# Replacements in a nanobody against a SnoaL-like protein

The target is a SnoaL-like domain-containing protein from Cyanobacteriota. All structures and binding effects here are computed, not measured.

Target sequence: MSKIDLVKKAFELVEANNVDDYIKGFTEDAIYKISNLDPVIGPAAIKEFAAPIMDNFTSVTHDIKNMWEQGDIVFAEMIVVYNRKDGKSFDIPALDIIEFEGDKVKKLQSFIDVSPIFA

Starting nanobody (VHH): QVQLVESGGGLVRPGGSLRLSCAASGSIHVILVMGWYRQAPGKQRELVARIRGIIVTDYADSVKGRFTISRDNAKNAVYLQMNSLKPEDTAVYYCNARIYSRSIRDYWGQGTQVTVSS

In silico complex, binder last:
Amino acid sequence: MSKIDLVKKAFELVEANNVDDYIKGFTEDAIYKISNLDPVIGPAAIKEFAAPIMDNFTSVTHDIKNMWEQGDIVFAEMIVVYNRKDGKSFDIPALDIIEFEGDKVKKLQSFIDVSPIFA
Amino acid sequence: QVQLVESGGGLVRPGGSLRLSCAASGSIHVILVMGWYRQAPGKQRELVARIRGIIVTDYADSVKGRFTISRDNAKNAVYLQMNSLKPEDTAVYYCNARIYSRSIRDYWGQGTQVTVSS
């Protein structure tokens, strides 16, 4: 399975709101870096960060525009579509840079402005 | 450093209303969960109401239909509108938040007394 395929599978887990299986794809010391926030370290912290937020959406989908694989690094350019449970919708441009150690994510850095989903 | 400041407690008669406020201040990146717990004398602290993430709410069964939690995201504040108050609602009410700043941590306010008595 290519690293691009692993990233697509990870996006499908997010879209299914399957946080428990999603975090299994990270190394124990994985770095989860969103925009200007300090990094979140490790699968347990990633779940504690993500789960309460994800519960607010009826769907989150990744409209993938381009993907590239260079060695152990995947780049994913996309529009992330957030449909919030109060009926508001947000289309947000994003670039993920994802570094693998074997078949697990060692670092995910997301260049995304999520501030609108909190309004 | 994050501080939670509660206000709005007091003495009311049964059937009355109160509105509690809690504001978070300090180095806040993301508020993950925010809400209210209460503790009556001799009892364990129990969840009253909370907002998880942005808009998802949980209520204790004993307060459903009487209490309403709301949030002002711009002010990092949460409010508890308490209607149809009963003597069994008498407790110290604590604001609680799980906040990401440099790490994910739980914070508690100092509490505000609510007394429902004739």

Numbering runs sequentially along each chain, without an antibody scheme. The binder's CDR1 (His29, Val30, Leu32) and CDR3 (Tyr100, Ile104) cover the target's Leu37–Val40 loop and the helix carrying Glu48, Phe49 and Ile53. In CDR2, Arg52, Ile54, Ile55 and Val56 form backbone hydrogen bonds with target Asn56, and Arg52 pairs with target Asp55. Framework Asn73 hydrogen-bonds to the backbone of target Phe118.

Each step tests a binder replacement against the baseline, the best design so far.

## Step 1: p.His29Phe

With p.His29Phe in CDR1, predicted affinity is about the same. Histidine packs against target Leu37 and Asp38, while phenylalanine makes no lasting contact, so that packing seems to contribute little. His29 stays.

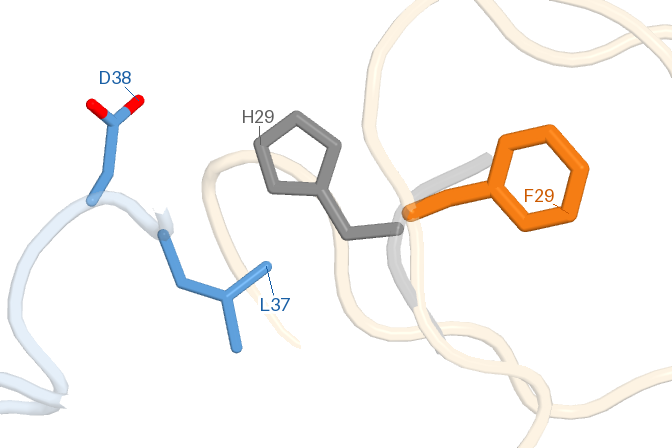
Close-up of p.His29Phe near Leu37 and Asp38, with the old side chain gray, the new one orange and target residues blue. Dashes in these pictures mark polar contacts in a single prediction; the text goes by what most predictions agree on, which may be fewer bonds.

## Step 2: p.Gly53Lys

The p.Gly53Lys variant is predicted to bind far more weakly. This CDR2 glycine only grazes target Pro52, Ile53 and Asn56, yet lysine leaves the binder without a reliable placement. There may be no room for a side chain.

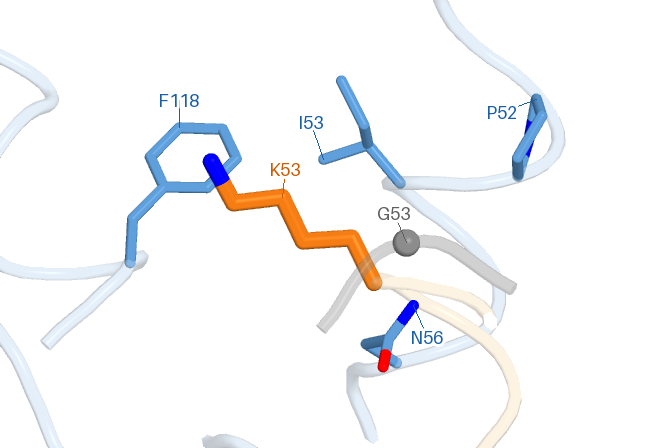
p.Gly53Lys laid onto the baseline pose, near target Pro52, Ile53, Asn56 and Phe118.

## Step 3: p.Gly53Arg

For p.Gly53Arg, predicted affinity is much lower. The binding geometry again becomes uncertain. Arginine shares lysine's length and positive charge, and either could be the difficulty.

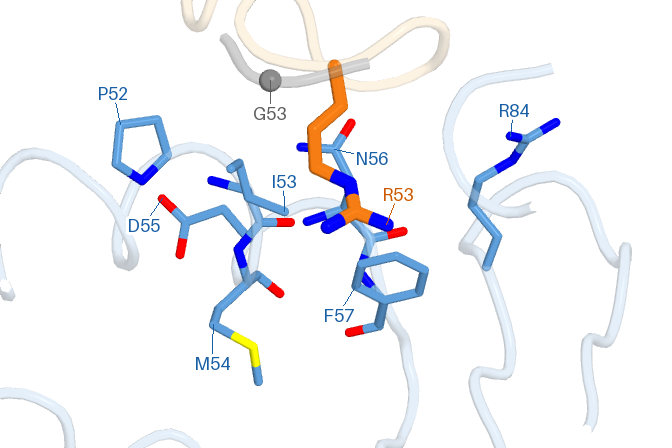
p.Gly53Arg overlaid on the baseline pose, with target Pro52 through Phe57 and Arg84.

## Step 4: p.Val30Thr

In CDR1, p.Val30Thr leaves predicted affinity essentially unchanged. Valine touches target Leu37 and Phe49, and the similarly shaped but more polar threonine keeps only Phe49. The Leu37 contact appears dispensable here. Val30 remains.

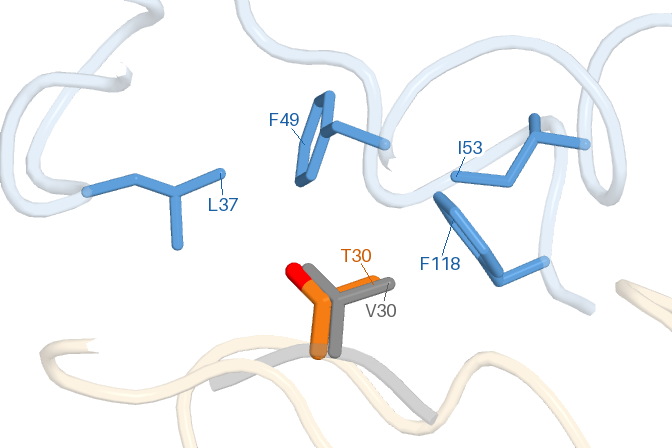
p.Val30Thr beside target Leu37, Phe49, Ile53 and Phe118.

## Step 5: p.Ile54Leu

With p.Ile54Leu, the nanobody is predicted to bind much more weakly. This CDR2 isoleucine rests against target Asn56, Phe57, Arg84, Ile117 and Phe118, whereas leucine yields no dependable complex. The two differ only in where they branch, which suggests a site selective for shape.

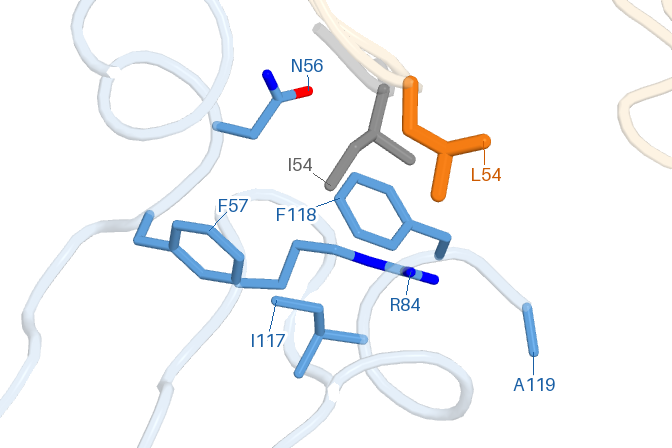
p.Ile54Leu among target Asn56, Phe57, Arg84, Ile117 and Phe118.

## Step 6: p.Gly53Glu

Predicted affinity is far lower with p.Gly53Glu. Glycine's light contact with the target helix gives way to an unresolved arrangement. Both charge signs now fare poorly, so the problem is unlikely to be positive charge alone.

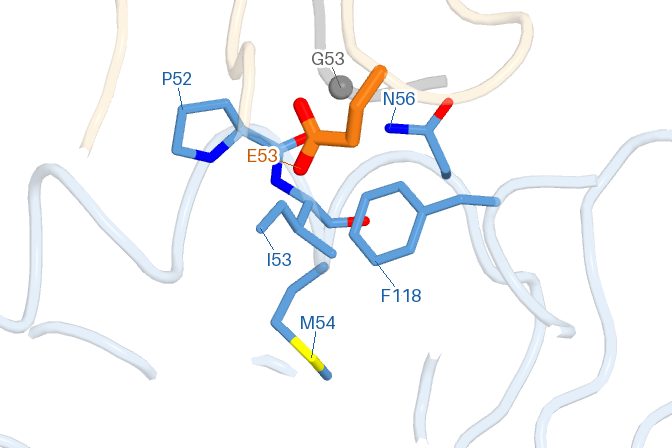
p.Gly53Glu laid onto the baseline pose, near target Pro52, Ile53 and Asn56.

## Step 7: p.Tyr100Thr

The CDR3 replacement p.Tyr100Thr is predicted to bind about as tightly as the baseline. Tyrosine hydrogen-bonds to the backbone of target Asp38 and Pro39 and packs against Asp38, Val40 and Phe49. Threonine retains only Phe49, which binder Val30 stops touching. Binder Arg102 gains a backbone hydrogen bond with target Asp38, perhaps compensating. Tyr100 stays.

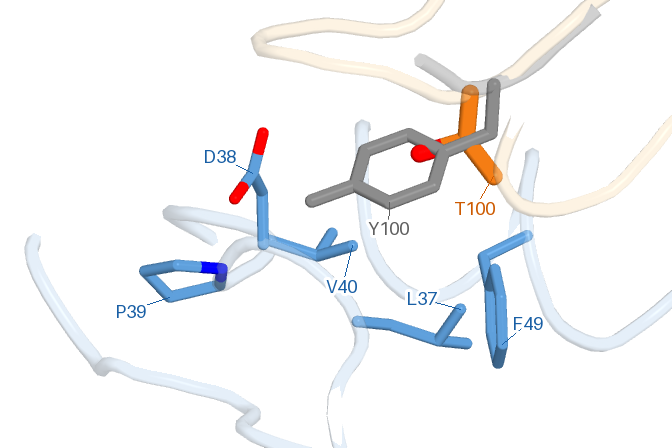
p.Tyr100Thr beside target Leu37 through Val40 and Phe49.

## Step 8: p.Ile55Pro

For p.Ile55Pro in CDR2, predicted affinity is much lower. Isoleucine makes a backbone hydrogen bond with target Asn56 and lies against Asn56, Arg84, Lys85 and Asp86. The proline variant cannot be placed with confidence. Proline lacks a backbone NH and restricts the chain, which may disrupt this loop's hydrogen bonding.

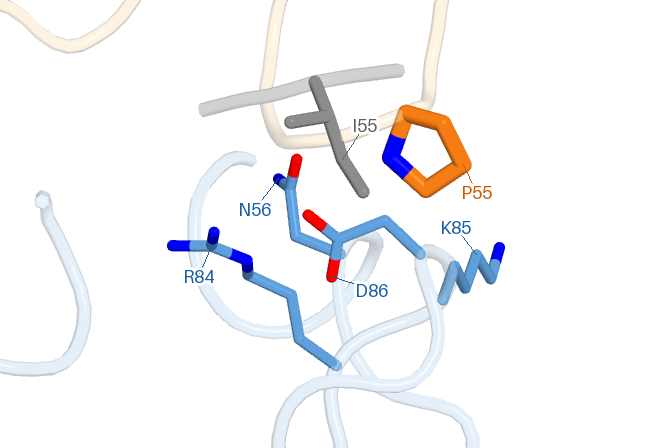
p.Ile55Pro overlaid on the baseline pose, near target Asn56, Arg84, Lys85 and Asp86.

## Step 9: p.Ile54Lys

Carrying p.Ile54Lys, the binder is predicted to bind far more weakly. No clear binding mode emerges. Lysine lacks isoleucine's shape, as leucine does, and would also bring positive charge near target Arg84 and a largely nonpolar patch.

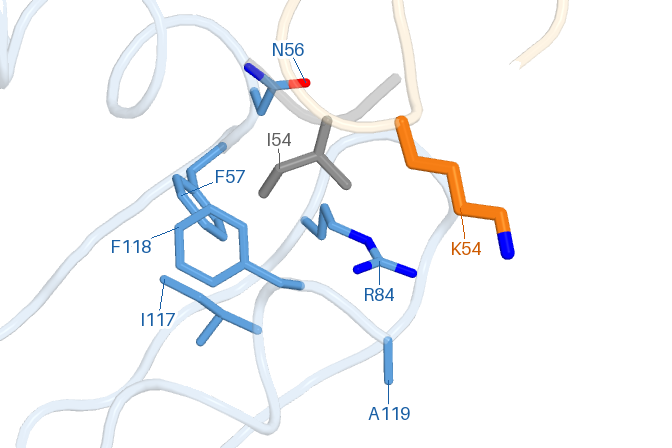
p.Ile54Lys laid onto the baseline pose, near target Phe57, Arg84, Ile117 and Phe118.

## Step 10: p.Gly53Asn

With p.Gly53Asn, predicted affinity is far lower. Even this smaller, neutral side chain leaves the complex uncertain. Every replacement tried here fits a need for glycine's small size or unusual backbone freedom.

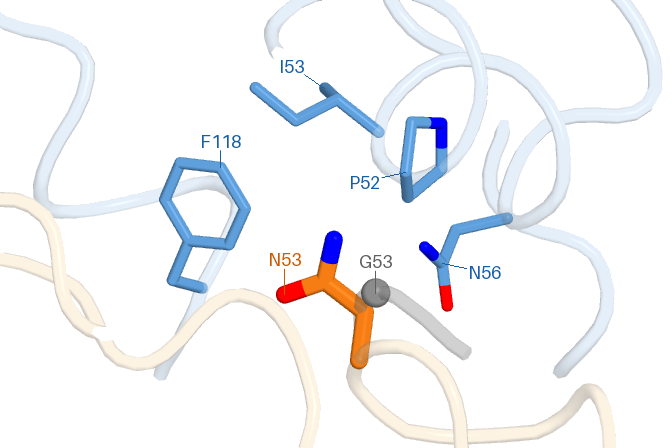
p.Gly53Asn near target Pro52, Ile53, Asn56 and Phe118.

## Step 11: p.His29Glu

The p.His29Glu variant is predicted to bind much more tightly. Glutamate keeps histidine's packing against target Leu37 and Asp38 and adds a hydrogen bond to the Asp38 backbone. That bond, which neither histidine nor phenylalanine makes, plausibly outweighs repulsion from the nearby Asp38 carboxylate. Glu29 enters the baseline.

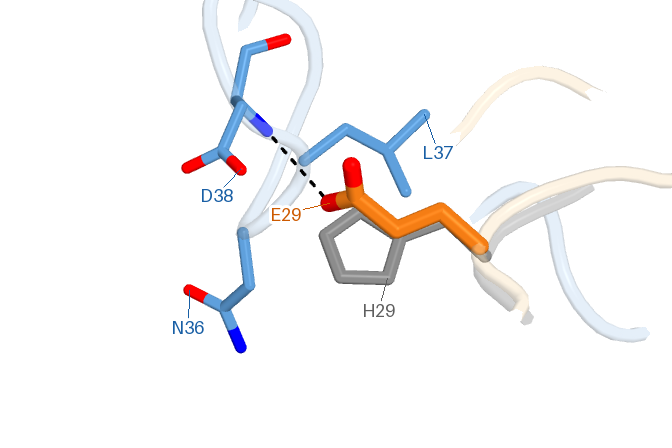
p.His29Glu beside target Asn36, Leu37 and Asp38.

## Step 12: p.Arg102Lys

Predicted affinity hardly moves with p.Arg102Lys in CDR3. In the current baseline, arginine packs against target Asp38 and forms a salt bridge with it. Lysine keeps only the packing, so the bridge appears to add little. Arg102 is retained.

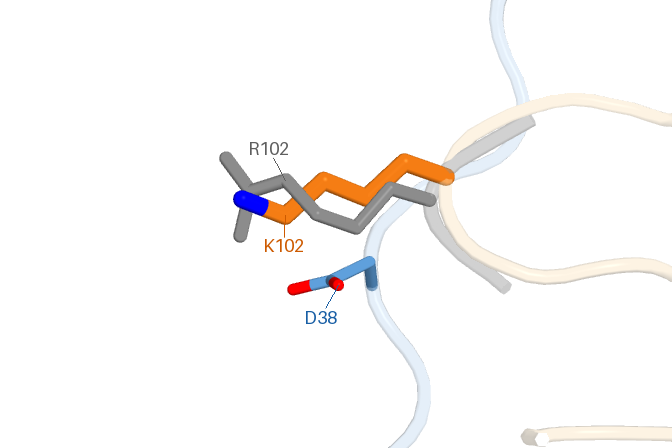
p.Arg102Lys next to target Asp38.

## Step 13: p.Tyr100Asn

With p.Tyr100Asn, the design is predicted to bind far more weakly. Tyrosine's reach across target Asp38, Val40 and Phe49 gives way to an unreliable pose. Lost ring packing may matter, but threonine was tolerated on the earlier baseline, so size alone does not explain it.

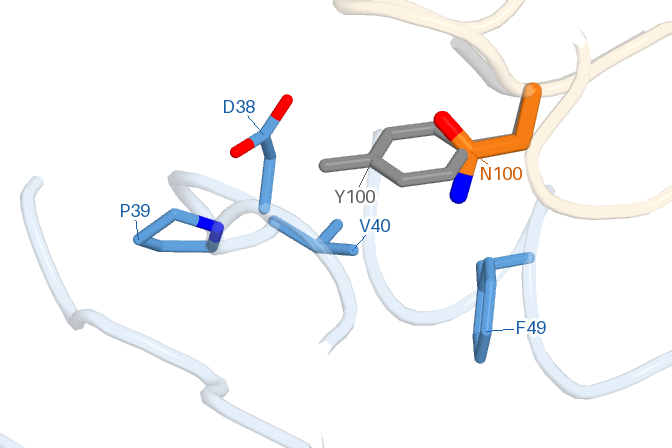
p.Tyr100Asn overlaid on the baseline pose, near target Asp38, Pro39, Val40 and Phe49.

## Step 14: p.Arg52Asn

In CDR2, p.Arg52Asn gives a much lower predicted affinity. Arginine supplies a salt bridge to target Asp55 and a backbone hydrogen bond with Asn56. The short, neutral asparagine cannot reproduce the charge pair, which may be why the binder finds no settled position.

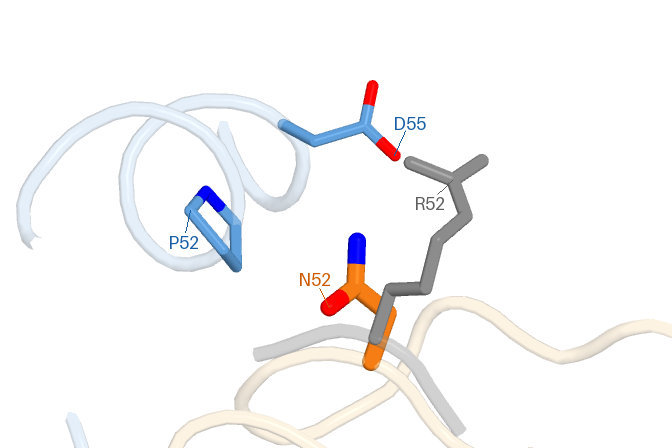
p.Arg52Asn beside target Pro52 and Asp55.

## Step 15: p.Ile104Pro

The CDR3 variant p.Ile104Pro is predicted to bind much more weakly. Isoleucine lies against target Glu48 and Phe49, but proline reaches only Glu48. Losing nonpolar contact with the ring is a likely cost, and proline may also distort the loop.

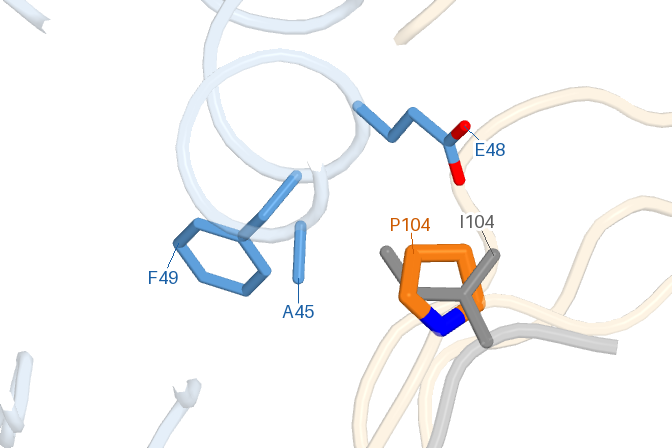
p.Ile104Pro near target Ala45, Glu48 and Phe49.

## Step 16: p.Ile55Glu

For p.Ile55Glu, predicted affinity is lower. Glutamate preserves the backbone hydrogen bond with target Asn56, still touches Asp86 and adds a bond to its backbone. However, it loses packing against target Asn56, Arg84 and Lys85 and brings negative charge close to Asp86. These costs seem to exceed the new bond's value.

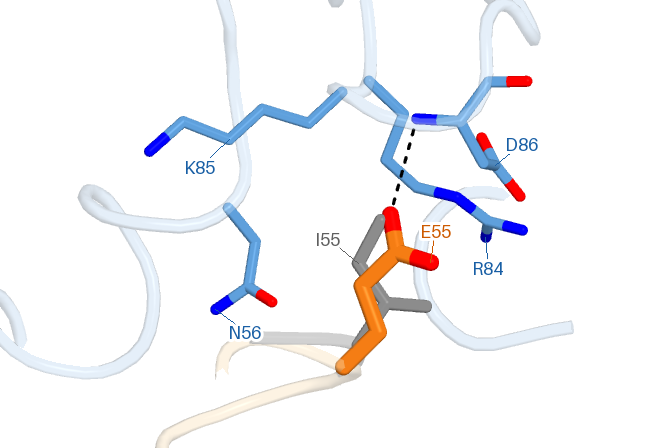
p.Ile55Glu among target Asn56, Arg84, Lys85 and Asp86.

## Step 17: p.Tyr100Phe

With p.Tyr100Phe, predicted affinity is higher. Removing the hydroxyl ends the hydrogen bonds to the backbone of target Asp38 and Pro39, while the ring still covers Asp38, Val40 and Phe49. Those bonds may not have repaid the cost of taking the hydroxyl out of water. Phe100 joins Glu29 in the baseline.

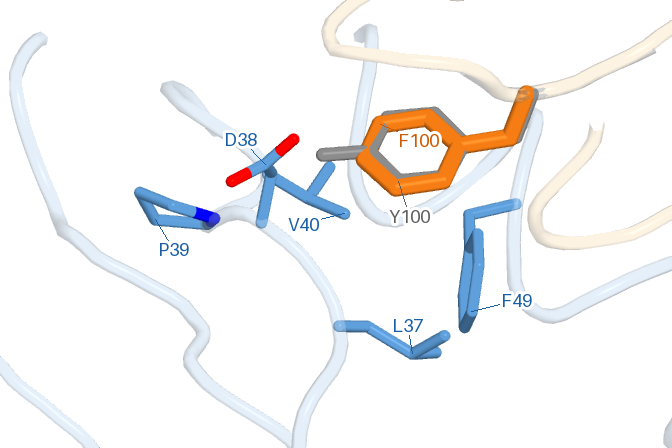
p.Tyr100Phe beside target Leu37 through Val40 and Phe49.

## Step 18: p.Arg52Ala

The p.Arg52Ala variant is predicted to bind far more weakly. As with asparagine, there is no trustworthy placement. Both replacements remove the long, positive side chain that reaches target Asp55, supporting a role for that salt bridge.

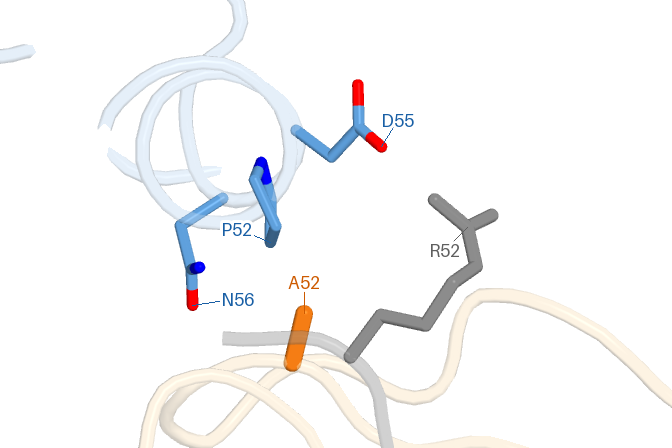
p.Arg52Ala near target Pro52, Asp55 and Asn56.

## Step 19: p.Phe100Val

Predicted affinity is much lower with p.Phe100Val. Valine touches target Phe49 but misses Asp38 and Val40. Binder Val30 also loses target Phe49, and binder Arg102 loses target Asp38, suggesting that the ring supports its neighbours. The similarly sized threonine came with a new Arg102 hydrogen bond and a different baseline, either of which could explain why it was tolerated.

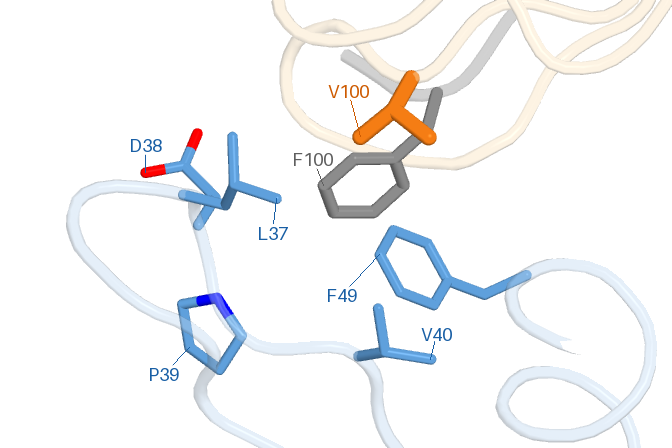
p.Phe100Val beside target Leu37 through Val40 and Phe49.

## The final design

The best design is p.His29Glu/p.Tyr100Phe. It is predicted to bind much more tightly than the start, with a confidently modelled interface.

Final sequence: QVQLVESGGGLVRPGGSLRLSCAASGSIEVILVMGWYRQAPGKQRELVARIRGIIVTDYADSVKGRFTISRDNAKNAVYLQMNSLKPEDTAVYYCNARIFSRSIRDYWGQGTQVTVSS

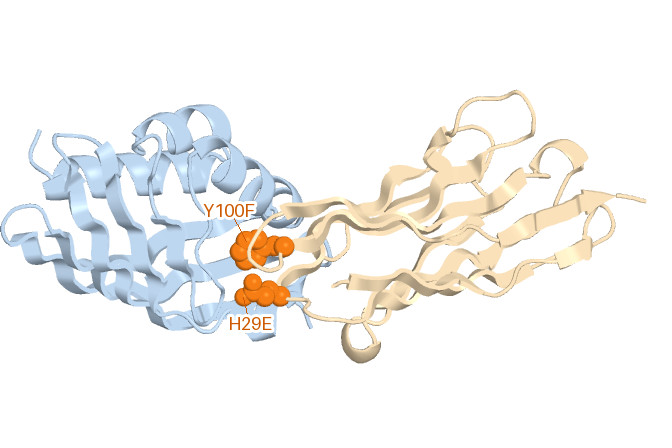
The whole final complex, with the target pale blue, the binder pale orange and the changed side chains as orange spheres.

## What this target wants from a binder

Around target Asn56, the predictions favor an intact CDR2 with its backbone hydrogen bonds. That means a long, positive Arg52 to meet target Asp55, a glycine at 53, a branched, nonpolar Ile54 against target Phe57, Ile117 and Phe118, and Ile55 along the target's Arg84–Asp86 stretch.

Around target Asp38 and Phe49, they favor Glu29 as a hydrogen-bond acceptor for the target backbone, a plain aromatic ring at binder position 100, and nonpolar Ile104 against target Phe49. The binder has more latitude at positions 30 and 102, where threonine and lysine, respectively, change little.

The predictions argue against side chains at binder position 53, short neutral residues at 52, leucine or lysine at 54, and proline at 55 or 104. Asparagine and valine at 100 are also disfavored, as is glutamate at 55. Glutamate meets a like charge and gains a hydrogen bond at both 29 and 55, but is favored only at 29, where the existing packing survives.